# Fitting a minibinder to a peptidoglycan-recognition protein

How do you cover a greasy surface while satisfying the charges beside it? Our site mixes aliphatic and aromatic side chains with lysines, arginines and exposed backbone, and any polar group a binder buries needs a partner to replace its water.

The target is the N-acetylmuramoyl-L-alanine amidase domain of peptidoglycan-recognition protein 1 from Holotrichia diomphalia: KPLERVVIHHTVTPECANEARCSSRMVSMQNYHMDELGYDDISYNFVIGGDGRVYEGVGWHKKGSHSPGWDSQSIGIAFIGDFTNKLPSREMLDAAKDLIVCAIELGELTRGYKLLGARNVKATKSPG

We start from this 64-residue minibinder: MIRERLIEISGNDEKKYELFIELVKEYPEEKDLLKIAVRRLFEGIEFTDEELDELIDEAIKELQ

Computed backbone of the complex, before any changes:
């Protein structure tokens, strides 16, 4: 059953510029998420390194731990780095775009999916 | 005006607007890529898909 949402994150950790460094970042994130946060695995479904490669987090068929209340309904894609005040590179943005296209082609994401930012999905106690 | 709207929703962070506009100038035909950039830069905005499309189209149009 295809998911209907993609949530765009960034890790707020140091960037990596090649496969060796980015792979090390993935291991560090996985360890932190499991050892400190108590998750079963890394929190994101997929992660994009500064090398332009897509790194598999929990993948398509497992719930992530990236957005409480939204994890089972969305694919979480995170850029490695702190992109609060700068953009990911063209290569990183292309990788995210291509991953989404791939997800649709594989039937993992609906063609009419909704693209969301990380703050769109944060829990709130706002009155209803 | 797209500029005023983006600056306002970024918390008056004119730099984020400038970063986005530079990307639009460089890749005006890459609409899907630009949408991802909007979600990274303006992460608290609750755009519908249609509003996001309109935002990108307006930005491209203003730069022509």
């Amino acid at each position: 059953k295809p998911l209907e949402r993609v949530v765009i994150h960034h890790t707020v950790t140091p960037e990596c510029a090649n496969e060796a460094r980015c792979s090390s970042r993935m291991v560090s994130m996985q360890n932190y998420h499991m050892d400190e946060l108590g998750y079963d695995d890394i929190s994101y479904n997929f992660v994009i390194g500064g090398d332009g490669r897509v790194y598999e987090g929990v993948g398509w068929h497992k719930k992530g731990s990236h957005s409480p209340g939204w994890d089972s309904q969305s694919i979480g894609i995170a850029f490695i780095g702190d992109f609060t005040n700068k953009l990911p590179s063209r290569e990183m943005l292309d990788a995210a775009k291509d991953l989404i296209v791939c997800a649709i082609e594989l039937g993992e994401l609906t063609r009419g999916y909704k693209l969301l930012g990380a703050r769109n999905v944060k829990a709130t106690k706002s009155p209803g | 005006m797209i500029r005023e709207r983006l600056i306002e929703i970024s918390g008056n962070d004119e730099k984020k607007y400038e970063l986005f506009i530079e990307l639009v100038k460089e890749y005006p035909e890459e609409k899907d890529l630009l949408k991802i950039a909007v979600r990274r830069l303006f992460e608290g905005i609750e755009f519908t898909d249609e509003e996001l499309d309109e935002l990108i189209d307006e930005a491209i149009k203003e730069l022509q």

Every structure and binding outcome here is a computational prediction, not a measurement. Each mutant is built from, and compared with, the best design so far, which we call the template. Changes are always in the binder.

## I36W+E46N

Consider I36W+E46N. Relative to the template, predicted affinity falls sharply. In the template, I36 on helix 3 rests against target F79, L93, A96 and K97, while the binder's loop residue E46 only grazes target N120. The mutant cannot be placed reliably, so crowding by tryptophan is just a guess. We keep the starting design.

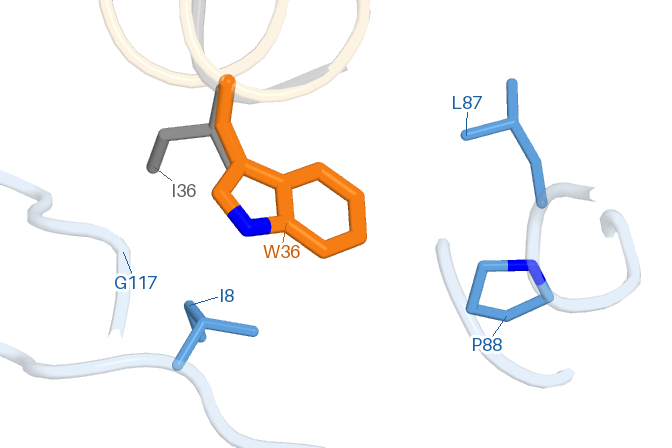
I36W near target I8, L87, P88 and G117, with the old binder laid onto the new pose, the old side chain gray, the new one orange and target residues blue. In every panel, a dashed line is a polar contact in that particular model; the text goes by what most predictions agree on, which may be fewer bonds.

## E30Y+R40Y

Following E30Y+R40Y, the binder is predicted to hold less tightly. Its loop residue E30 normally forms salt bridges with target R90 and K97. Its R40, on helix 3, lies against target H10, F83 and P88 and hydrogen-bonds to the F83 backbone. Tyrosine cannot make those salt bridges, but the mutant's placement is too uncertain to show what replaces them. The template stays.

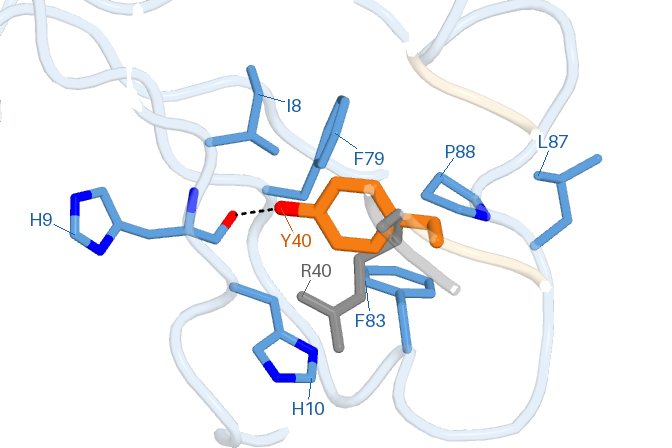
R40Y with target H10, F79, F83 and P88.

## F47M

With F47M in place, the binder appears to outbind the template in the model. Neither side chain at this loop position touches the target steadily, although binder G44 gains a backbone hydrogen bond to target N120. Perhaps flexible methionine lets the loop settle differently. We carry it forward.

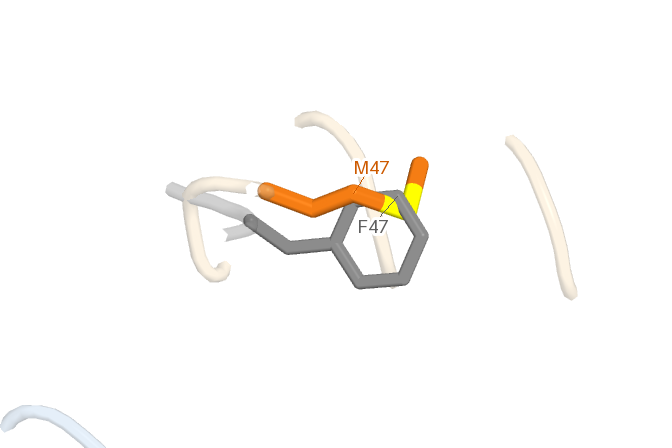
F47M, with no target residue close enough to draw.

## E22Q+E29D+L33I+R40T

Consider E22Q+E29D+L33I+R40T. Predicted affinity rises. Binder positions 22 and 29 have no lasting target contact. On helix 3, I33 keeps target L93 and trades R90 for K97. Binder T40 gives up arginine's backbone hydrogen bond and its contact with target H10, but still meets target F79, F83 and P88. A compact side chain may suit those rings, though we cannot credit any single change. All four stay.

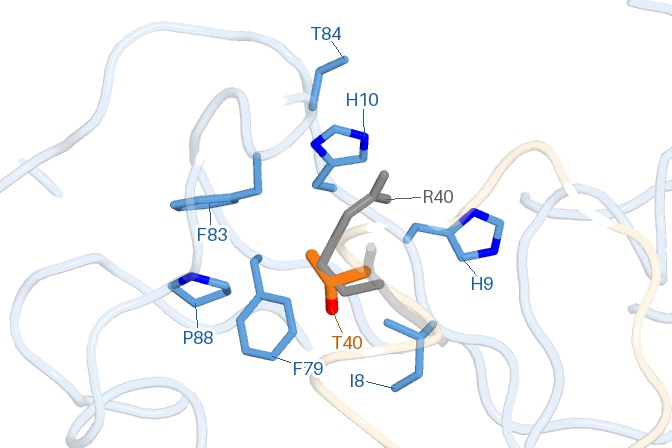
R40T beside target H10, F79, F83 and P88.

## L19K+I33L+M47F

Following L19K+I33L+M47F, we expect weaker binding. On helix 2, L19 touches target L87, whereas lysine turns to target N85 and K86, abandoning a hydrophobic pairing. Binder L33 swaps target K97 for R90 again, and F47 keeps a backbone hydrogen bond to target N120. The lost pairing and the reversal of F47M are both plausible causes. The template stands.

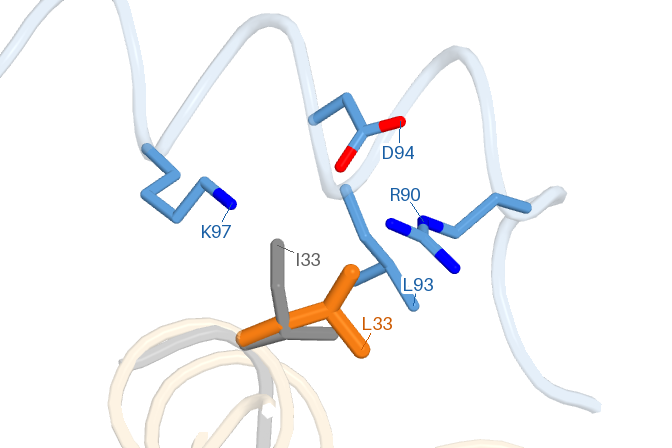
I33L among target R90, L93, D94 and K97.

## L6V+E43S

With L6V+E43S in place, the binder is predicted to outbind the template. Position 6, on helix 1, stays off the interface. In the binder's loop, serine keeps glutamate's hydrogen bonds to target H10 and the R119 backbone, but no longer presses against H10. It may offer the same bonds with less charge to desolvate. We adopt both changes.

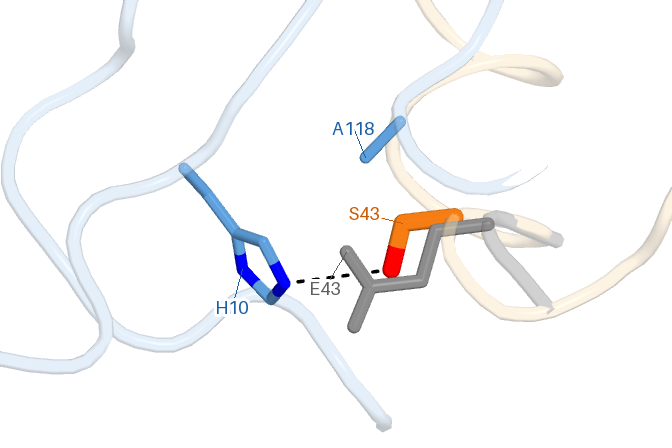
E43S with target H10 and A118.

## T40Q+S43E+M47F

Consider T40Q+S43E+M47F. Computed affinity drops. Binder Q40 retains threonine's contacts and adds a hydrogen bond to target H10, which binder E43 also leans on again. Meanwhile, position 47 loses its backbone bond to target N120. Notice that a new hydrogen bond guarantees nothing, although with two earlier changes reversed, we cannot single out glutamine. We keep the template.

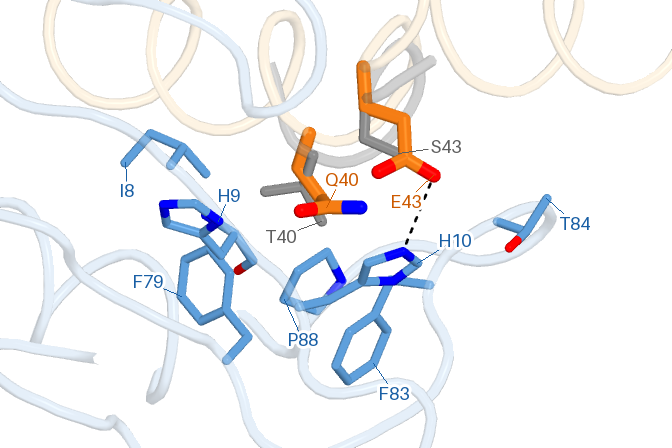
T40Q+S43E near target H10, F79, F83 and P88.

## I7L+I21V+I56L

Following I7L+I21V+I56L, the binder is predicted to hold more tightly. These positions, on helices 1, 2 and 4, make no persistent target contact before or after. The interface does not explain the gain; better internal packing is one possibility. This becomes our template.

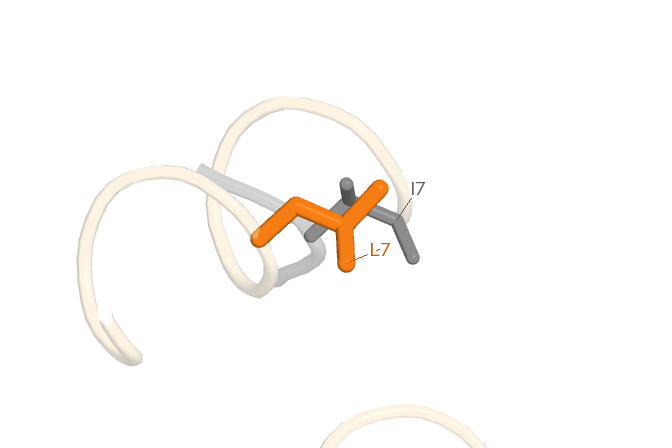
I7L, with no target residue within drawing range.

## L23V+E30G+I36W+D49Y

With L23V+E30G+I36W+D49Y in place, modelled binding falls far below the template's. Binder V23 still touches target L87. Binder W36 reaches additional hydrophobic residues, including target I8, I77 and I100, but leaves target L93 and K97. Glycine removes the salt bridge to target R90, and Y49 on helix 4 keeps target K114 but loses L115. Binder E50 also loses its salt bridge to target K114. Extra hydrophobic contact apparently cannot offset these losses, and we discard the mutant.

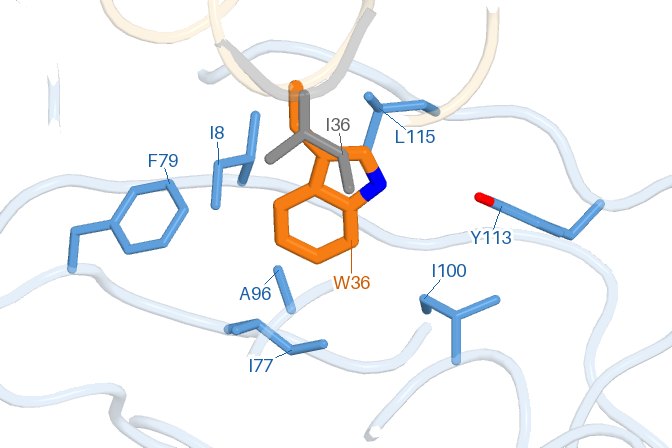
I36W among target I8, I77, F79, A96, I100 and L115.

## D32Q+K35F+R39L+T40M

Consider D32Q+K35F+R39L+T40M, all on helix 3. Predicted affinity is lowered. Position 32 exchanges a salt bridge with target K97 for a hydrogen bond to target Y113. Binder F35 touches target L115, as lysine does, and binder M40 gains target I8 but loses P88. Binder L39 preserves arginine's packing, yet cannot hydrogen-bond to target N120 or the L115 backbone. Those polar links may matter more than added grease. The template stays.

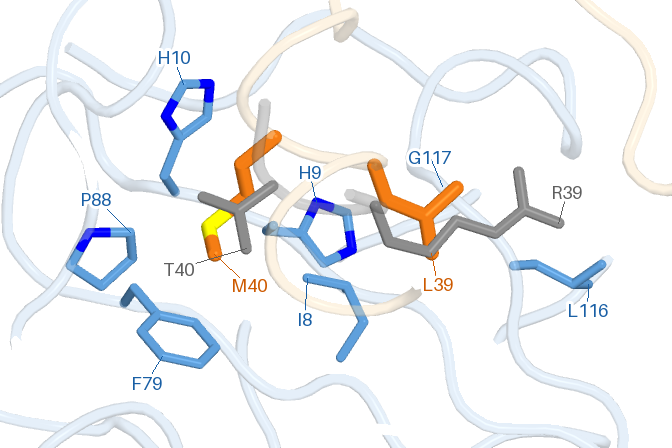
R39L+T40M with target I8, H10, F79, L116 and G117.

## D29G+T40I

Following D29G+T40I, we expect binding about as tight as the template's. Binder loop position 29 remains off the interface. Isoleucine, branched near the backbone like threonine, keeps target F79, F83 and P88 and trades H10 for I8. Shape may therefore count for more than the hydroxyl. Neither change is adopted.

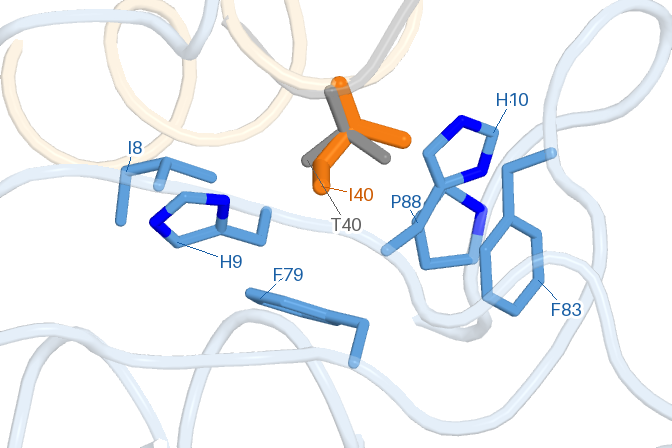
T40I near target I8, F79, F83 and P88.

## D49K

With D49K in place, the binder is predicted to underperform the template. Aspartate sits against target K114 and L115; lysine keeps only K114 and brings positive charges together. Because this change stands alone, repulsion is a reasonable inference. We retain aspartate.

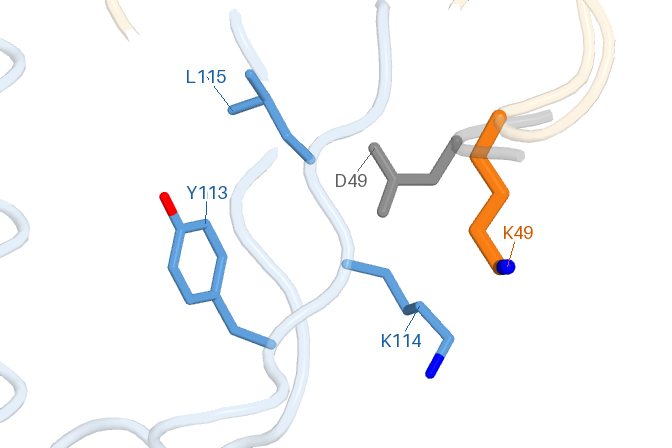
D49K beside target Y113, K114 and L115.

## S10T+P28G+Q64N

Consider S10T+P28G+Q64N. Predicted affinity is raised. These positions, in helix 1, a loop and the chain's end, have no stable target contact in either version. Elsewhere, binder Y27 gains target L93, and binder G44 pairs backbones with target A118, while binder T40 and S43 release target H10. The benefit may be an indirect adjustment of fit. We take all three.

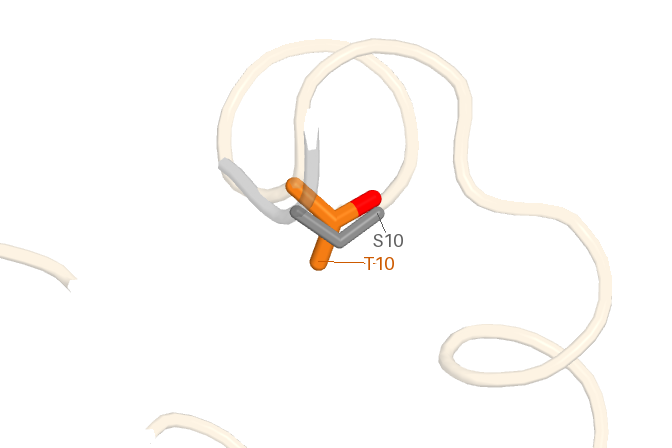
S10T, with no target residue near enough to show.

## L23N

Following L23N, the binder is expected to hold less tightly. Both side chains reach from helix 2 to target L87, but a leucine offers asparagine's amide no hydrogen-bonding partner. That mismatch probably outweighs polar contacts gained elsewhere. We keep leucine.

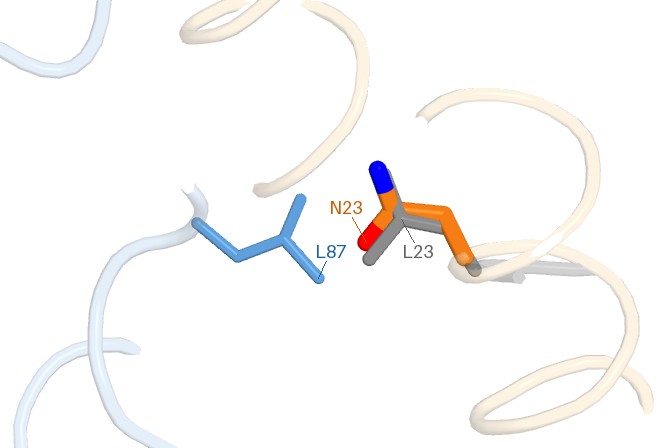
L23N against target L87.

## What this target wants

Our best design is the template that emerges from S10T+P28G+Q64N, predicted to bind far better than the start: MIRERVLEITGNDEKKYELFVQLVKEYGDEKDILKIAVRTLFSGIEMTDEELDELLDEAIKELN

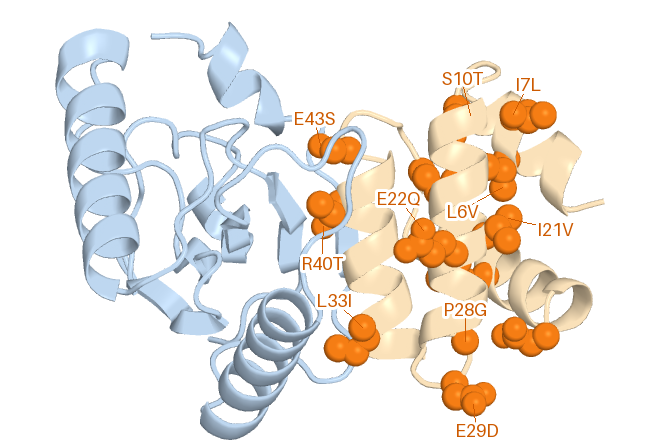
The final complex, with the target pale blue, the binder pale orange and side chains that differ from the start as orange spheres.

The predictions favor an interface built around helix 3, with moderately sized hydrophobic side chains: binder I33 against target L93, and binder I36 against target F79 and A96. Position 40 does well with threonine or isoleucine against target F79, F83 and P88. From helix 2, L19 and L23 cover target L87.

Around that core, they favor complementary polar groups: binder E30 near target R90, binder D32 near target K97, and binder D49 and E50 near target K114. Binder R39 and G44 hydrogen-bond to the target backbone at L115 and A118, respectively. Methionine at 47 and modest changes outside the interface also deserve attention.

They disfavor a positive charge at binder position 49 and a polar amide at 23. More tentatively, since these changes come in combinations, they argue against tryptophan at 36, long or aromatic side chains at 40, and giving up the polar contacts of positions 30, 32 and 39.